Interviewer: What surface does this nanobody cover on its target, a bacterial DUF2442 domain-containing protein?

Designer: A patch of helices, strands and loops, where aromatic and aliphatic side chains lie beside several acidic ones. The structures and binding effects we discuss, however believable, are computed rather than measured.

Interviewer: Here are the sequences, each numbered sequentially, without an antibody numbering scheme.

Target: MQWDVVEVKLCGEYALQVRFRDGVEGRVSFLPSFFRGVFASLKDQAQFNQVRLIEGVVTWPGELDLAPDAMHDEIKRNGHWLLA

Starting nanobody: QVQLVESGGGLVQAGGSLRLSCAASGFTFSIAAMAWFRRAPGKEREFVAAIRWDSGRTYYADSVKGRFTISRDHAKNTVSLQMNSLRPEDTAVYYCAASDNPYIRPVREIAYAYWGQGTRVTVSA

Predicted complex (target, then binder):
């Protein structure tokens, strides 16, 4: 898929740099308020830092992921994604 | 207040068709996606199909690709599942689900906070 993530890097306390198959790239930043519900465990920096790619998807332990279609759309439009 | 009401379940012979429908009401948020999941007797609930509400992008479990079609009607706030070429292994309770979380893949059960009561589909040999 064109929105497959091909690279993810930690780039701050709660931030990621991502690059997609089609060459789109940008920063995904997380405000502390984002860490609620299913994302609550990621407020623990040790958990957040376990991010990895699985088959083009940014993923954390517990099968928690970020939708690459939504991420691609937002980064393509605004150059970055601020999650709050 | 949020309500999801499924309809269209029933008994059908293998090779037959059914159309499930789910009416959504009571939202105070923008719907990110709607989906169908199913639970077969003795098994865990599994993803069947999803649709992004605004874009109309669709997602299917491999086991149903080419046989099932998900669609949405913005005016009626409904999602439907056309099920063709039904097999006995499609026998399950089918659940409609709605997501207010655009950040999680719409194929994931954890994306969905709102669920219907389910409608039973039985496919006889």

How do they meet?

Designer: In the binder's CDR2, Arg52, Arg57 and Tyr59 converge on target Asp69, with Arg57 also reaching Trp3 and Asp73. In CDR3, Tyr103 and Ile104 cover hydrophobic residues, while Arg105 and Arg108 pair with target Asp65. This design is our initial reference, meaning the best so far, on which each mutant is built.

Interviewer: How does the mutant with R52H and R108Y fare against the reference?

Designer: It is predicted to fare far worse. Binder Arg52 and Arg108 normally supply salt bridges to target Asp69, Glu63 and Asp65. The mutant has no reliable modelled placement, so its contacts are unknown, and neither substitution can be blamed alone.

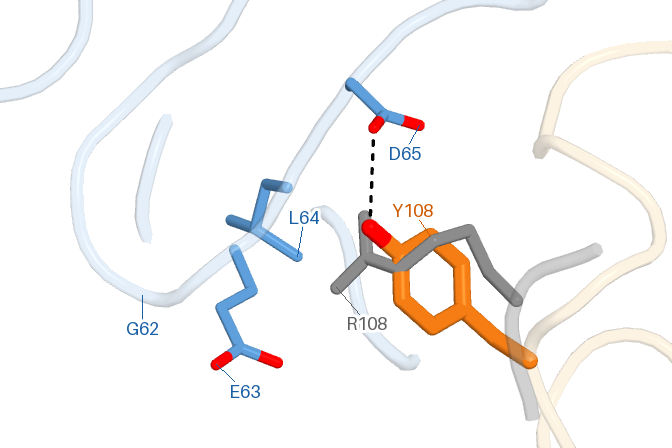
R108Y is shown with the old side chain gray, the new one orange, and target Gly62, Glu63, Leu64 and Asp65 blue. Dashes in these pictures mark polar contacts in a single prediction; a bond that most other predictions lack is treated as absent in the text.

Interviewer: Would you expect I104M to help the binder engage?

Designer: Yes, it is expected to help greatly. Binder Ile104 rests on target Val38 and Phe39, whereas methionine lies against Phe39, Leu64 and Asp65. Binder Arg105 also gains a backbone hydrogen bond to Asp65. A flexible, unbranched chain probably fits better here. This mutant becomes the reference.

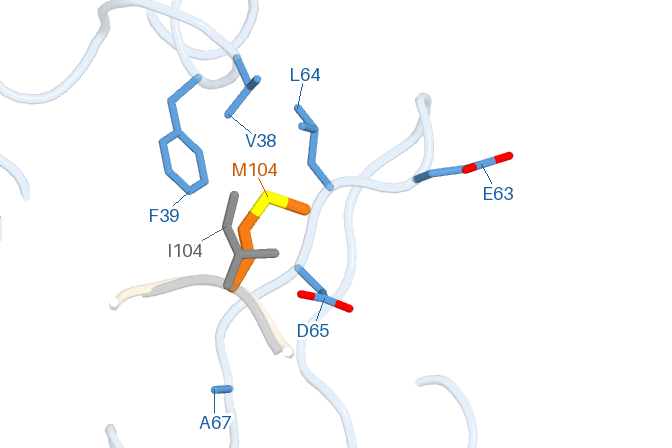
I104M is shown with target Val38, Phe39, Leu64 and Asp65.

Interviewer: Does Y103F weaken the interaction?

Designer: No, the predicted interaction is essentially unaffected. Either ring nestles among target Phe34, Phe39, Trp81 and Leu83, and the backbone hydrogen bond with Ala67 persists. The hydroxyl seems dispensable, though the reference keeps tyrosine.

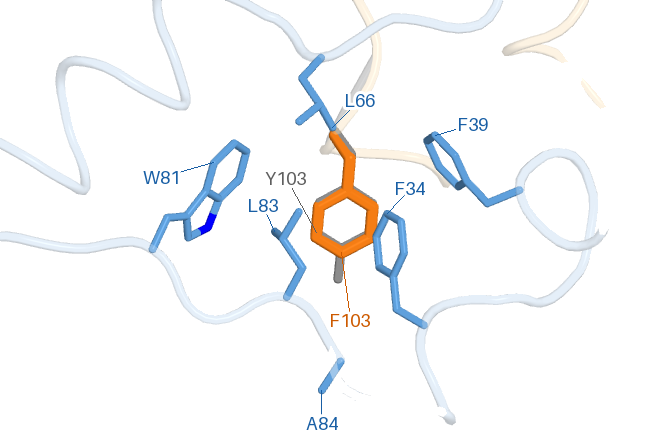
Y103F is shown among target Phe34, Phe39, Trp81 and Leu83.

Interviewer: Does the M104K mutant hold on more tightly?

Designer: Seemingly not; its modelled grip loosens sharply. Lysine gives up methionine's packing and only grazes target Val38, Phe39 and Ala67. Binder Arg57 loses its salt bridge to Asp69, and Arg105 its backbone hydrogen bond. A charge probably suits this greasy spot poorly.

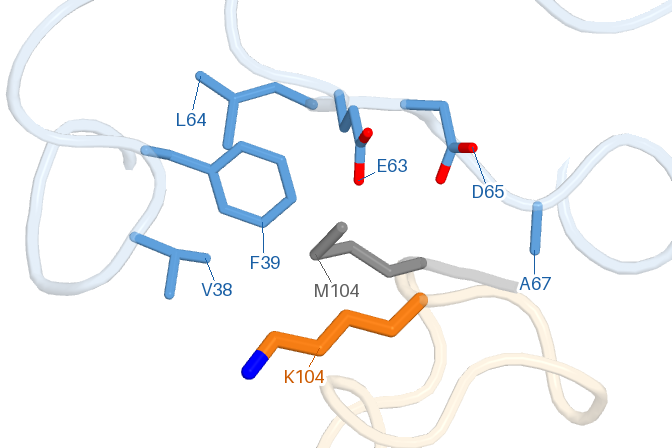
M104K is shown with target Val38, Phe39, Leu64 and Ala67.

Interviewer: Is this a worse binder after R52Y and R57D?

Designer: Yes, it is computed to bind worse. Both salt bridges to target Asp69 disappear: Tyr52 hardly reaches it, and Asp57 brings a like charge close, presumably repelling it. Binder Arg105 also loses its bridge to Asp65. The two substitutions' effects cannot be separated.

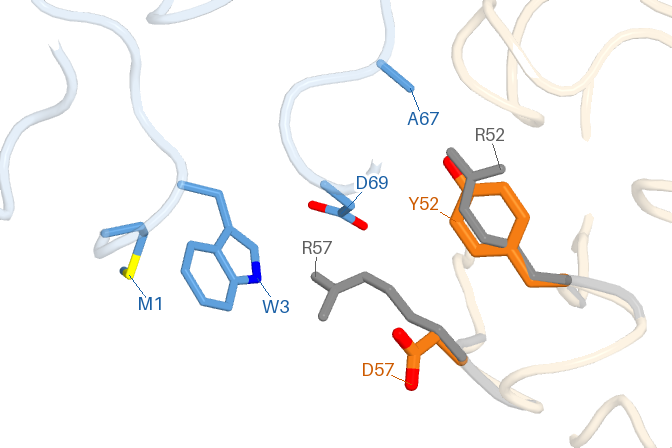
R52Y and R57D are shown with target Trp3, Ala67 and Asp69.

Interviewer: My colleague thinks Y103R binds more poorly than the reference. What is your opinion?

Designer: The predictions agree, by a wide margin. Arginine keeps most of tyrosine's contacts and adds a hydrogen bond to the backbone of target Ala84, but loses Phe39, while binder Met104 leaves Asp65. This hydrophobic cluster apparently prefers a ring to a charge.

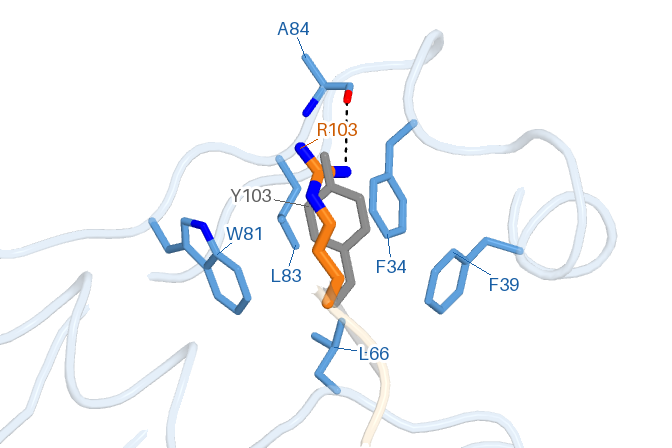
Y103R is shown with target Phe34, Phe39, Trp81, Leu83 and Ala84.

Interviewer: How does M104R fare?

Designer: Far worse, by prediction. Of methionine's target partners, arginine retains only Phe39. Binder Arg57 loses its Asp69 bridge, and Arg105 loses both its backbone hydrogen bond and its contact with target Pro68. As with lysine, length seems insufficient when the tip is charged.

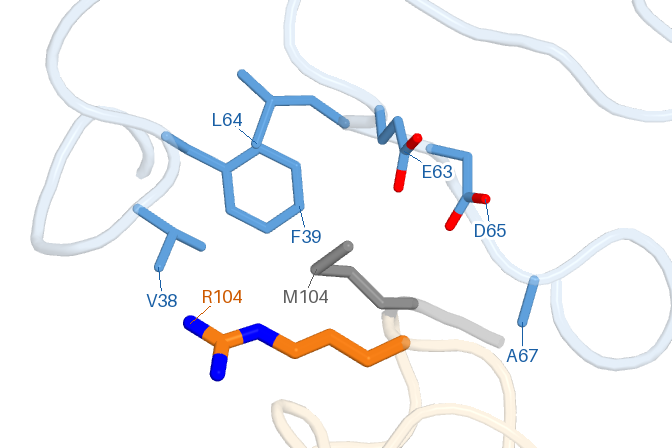
M104R is shown with target Phe39, Leu64 and Asp65.

Interviewer: Should N101M help engagement?

Designer: No, it is expected to hinder it. Binder Asn101, in CDR3, brushes target Val38 and Phe39; methionine brushes only Val38. The cost may be indirect, since binder Met104 comes away from Leu64 and Asp65, and Arg105 loses its backbone hydrogen bond.

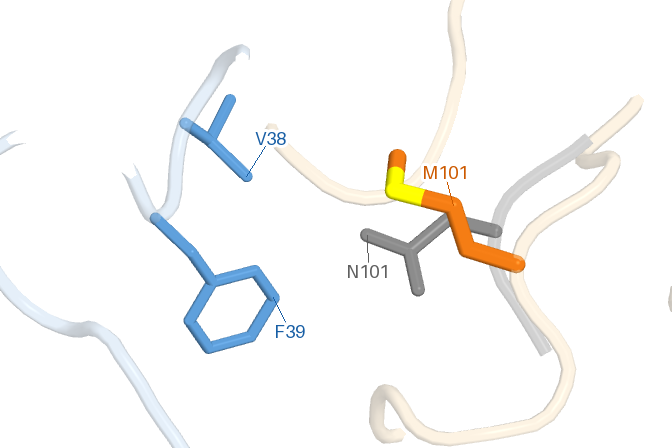
N101M is shown beside target Val38 and Phe39.

Interviewer: Does Y59R weaken the interaction?

Designer: No, predicted binding hardly changes. A hydrogen bond to target Asp69 becomes a salt bridge, while binder Met104 loses contact with Asp65. With arginines already around Asp69, another may add little. Tyr59 stays.

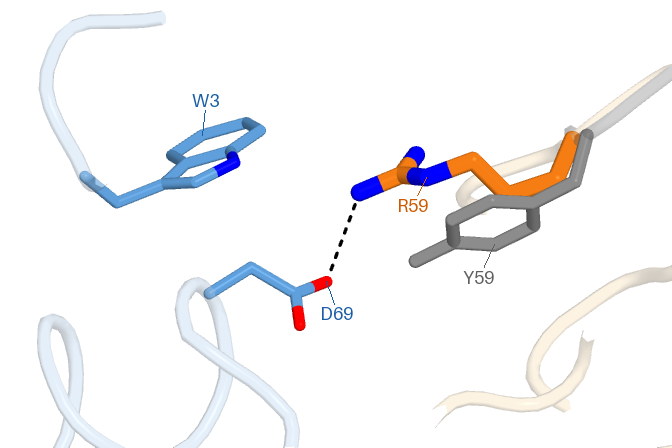
Y59R is shown with target Trp3 and Asp69.

Interviewer: Does M104F give a tighter hold?

Designer: Seemingly not; the computed grip loosens. Phenylalanine sits on target Val38 and Phe39, as isoleucine does, and misses Leu64. Binder Tyr59 gains contact with Trp3, but Arg57's salt bridge and Arg105's backbone hydrogen bond go. Shape appears to matter alongside hydrophobicity.

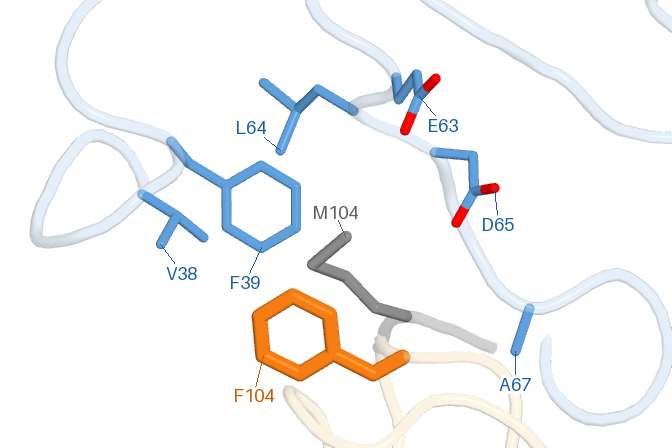
M104F is shown with target Val38, Phe39 and Leu64.

Interviewer: Is the binder worse after M104G?

Designer: Yes, it is predicted to bind much worse. Glycine merely skims target Asp65 and Ala67. Binder Tyr59 now leans on Asp69, but that apparently cannot replace a side chain covering Phe39 and Leu64.

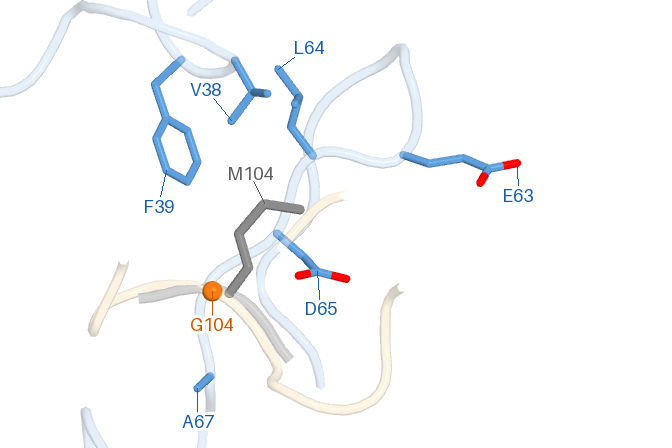
M104G is shown with target Phe39, Leu64, Asp65 and Ala67.

Interviewer: Is it true, as my colleague suspects, that N101Y binds more poorly?

Designer: Yes, far more poorly in the predictions. Tyrosine presses against target Val38 and Phe39, which asparagine only brushes, while binder Met104 loses Asp65. Y59R tolerates that same loss, so the contacts do not explain this result.

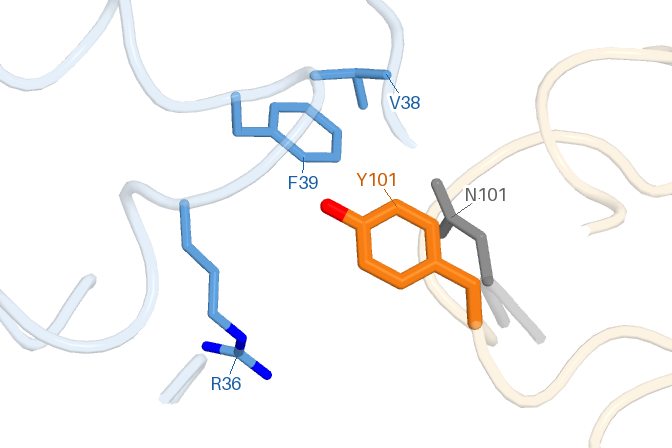
N101Y is shown with target Arg36, Val38 and Phe39.

Interviewer: How does Y103R with R108K compare with the reference?

Designer: It is predicted to fare far worse. Arg103 keeps target Trp81 and Leu83 but misses both phenylalanines. Lys108 lacks arginine's bridge to Asp65, and binder Met104 leaves that residue too. Y103R alone is already very costly, so lysine's share is unclear.

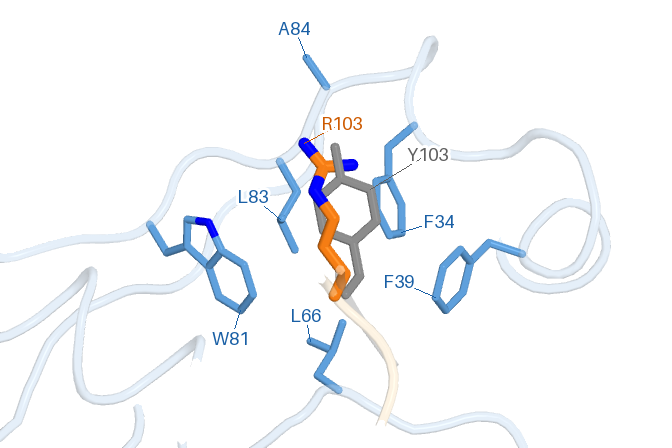
Y103R is shown among target Phe34, Phe39, Trp81 and Leu83.

Interviewer: Would you expect F29S with V107I to help?

Designer: No, modelled engagement seems unaffected. Neither binder position, 29 in CDR1 or 107 in CDR3, touches the target consistently before or after. Neither substitution is kept.

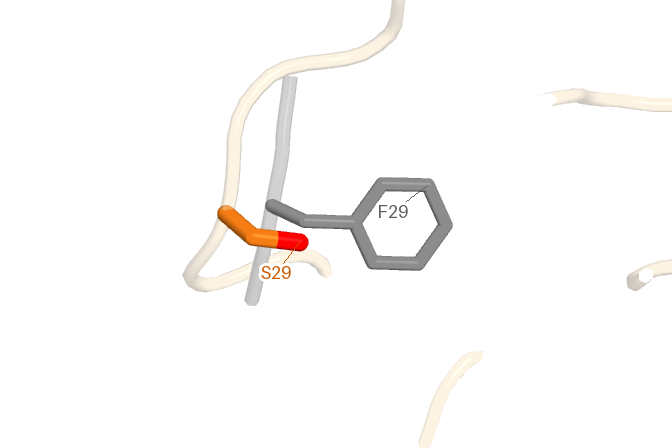
F29S is shown with no target residue near enough to draw.

Interviewer: Do R52H and Y59F together weaken the interaction?

Designer: No, it is predicted to stay about level. A salt bridge and a hydrogen bond to target Asp69 give way to glancing contacts. Perhaps binder Arg57 serves that acid well enough. The reference is unchanged.

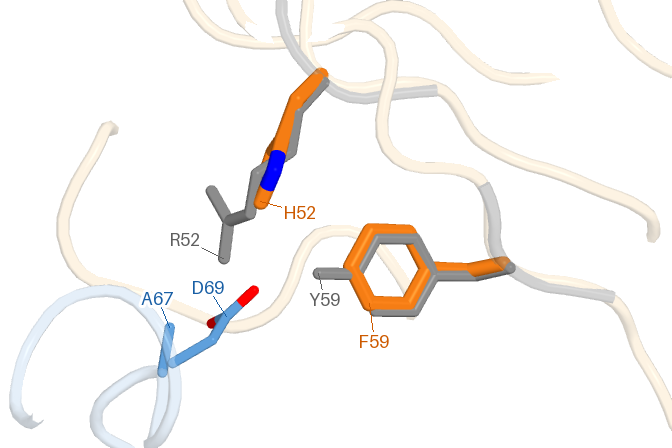
R52H and Y59F are shown with target Ala67 and Asp69.

Interviewer: Does the mutant with R52H and R108Q hold on more tightly?

Designer: Seemingly yes; its predicted grip tightens. His52 makes no lasting contact, giving up the bridge to target Asp69. Gln108 still lies against Asp65, but exchanges the salt bridge for hydrogen bonds to Asp65 and the Glu63 backbone, while binder Met104 leaves Asp65. A neutral amide may fit this loop well, though this pair alone cannot assign credit. Both substitutions enter the reference.

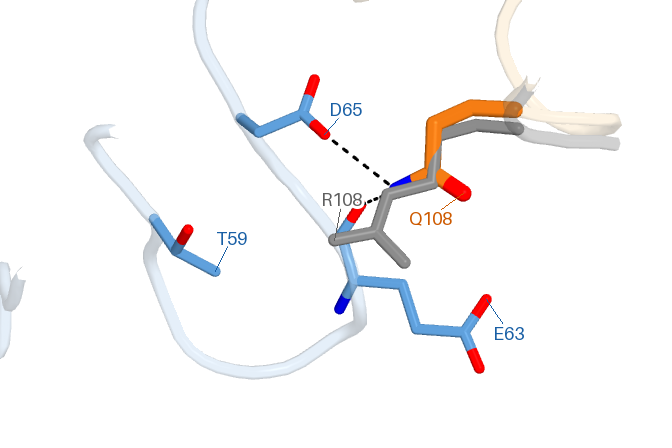
R108Q is shown with target Thr59, Glu63 and Asp65.

Interviewer: Is the binder worse after S55D and Q108R?

Designer: Yes, its computed binding is worse. Binder position 55, in CDR2, has no stable target contact either way. Arg108 recovers the bridge to target Asp65 but forfeits glutamine's hydrogen bonds.

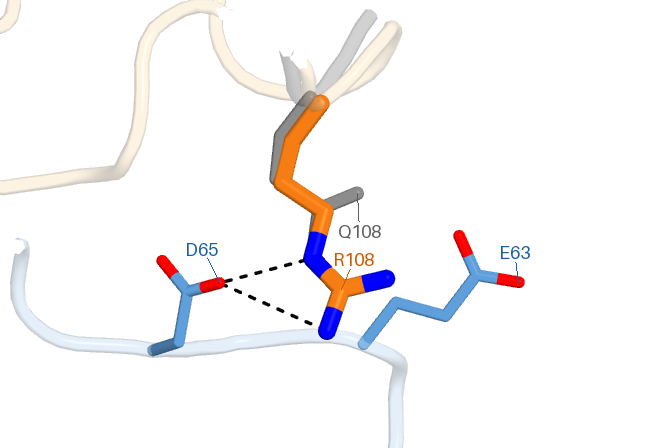
Q108R is shown with target Glu63 and Asp65.

Interviewer: My colleague thinks S55D alone binds more poorly. Do you agree?

Designer: No, predicted binding is comparable. Asp55, like serine, finds no steady partner, although binder Met104 regains target Asp65. That points to Q108R as the cause of the previous decline. Ser55 stays.

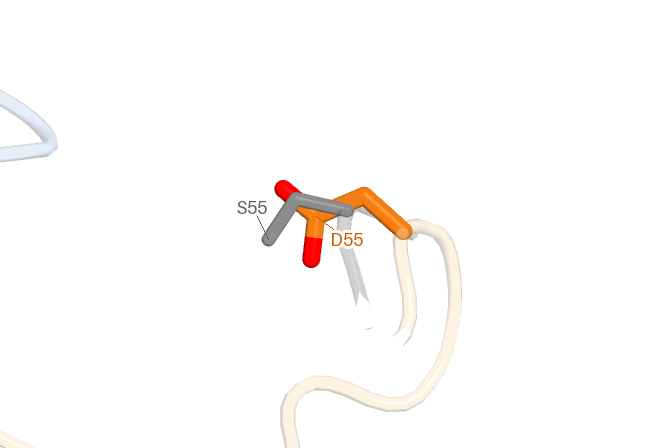
S55D is shown with no target residue close enough to draw.

Interviewer: Which design ranks best overall?

Designer: The one carrying R52H, I104M and R108Q. It is predicted to bind far better than the start, with a confidently modelled interface.

Its sequence is: QVQLVESGGGLVQAGGSLRLSCAASGFTFSIAAMAWFRRAPGKEREFVAAIHWDSGRTYYADSVKGRFTISRDHAKNTVSLQMNSLRPEDTAVYYCAASDNPYMRPVQEIAYAYWGQGTRVTVSA

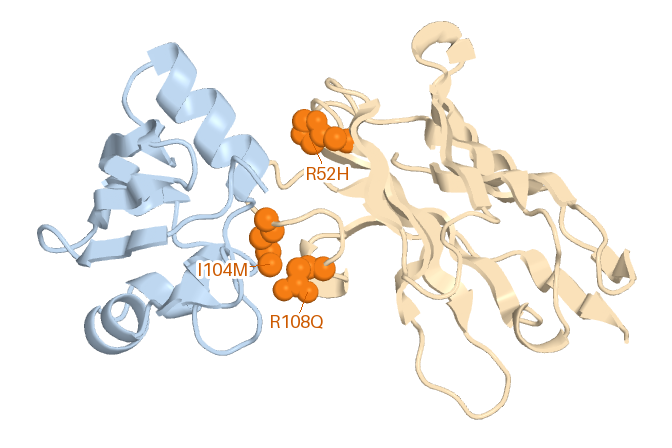
The whole complex shows the target in pale blue, the binder in pale orange, and side chains differing from the start as orange spheres.

Interviewer: What does this target want from a binder?

Designer: The predictions favor an aromatic ring at binder position 103, against target Phe34, Phe39, Trp81 and Leu83, and flexible, uncharged methionine at 104, reaching Phe39 and Leu64. At 108 they favor glutamine, hydrogen bonding to target Glu63 and Asp65. Binder Arg57 and Arg105 supply salt bridges to Asp69 and Asp65 respectively, though neither is varied alone. Positions 52 and 59 appear more forgiving.

They disfavor positive charge at 103 or 104; isoleucine, phenylalanine or glycine at 104; bulky replacements for Asn101; and probably an acid facing target Asp69. Acidic as this surface is, well-fitted packing and hydrogen bonds seem to serve it better than extra positive charge.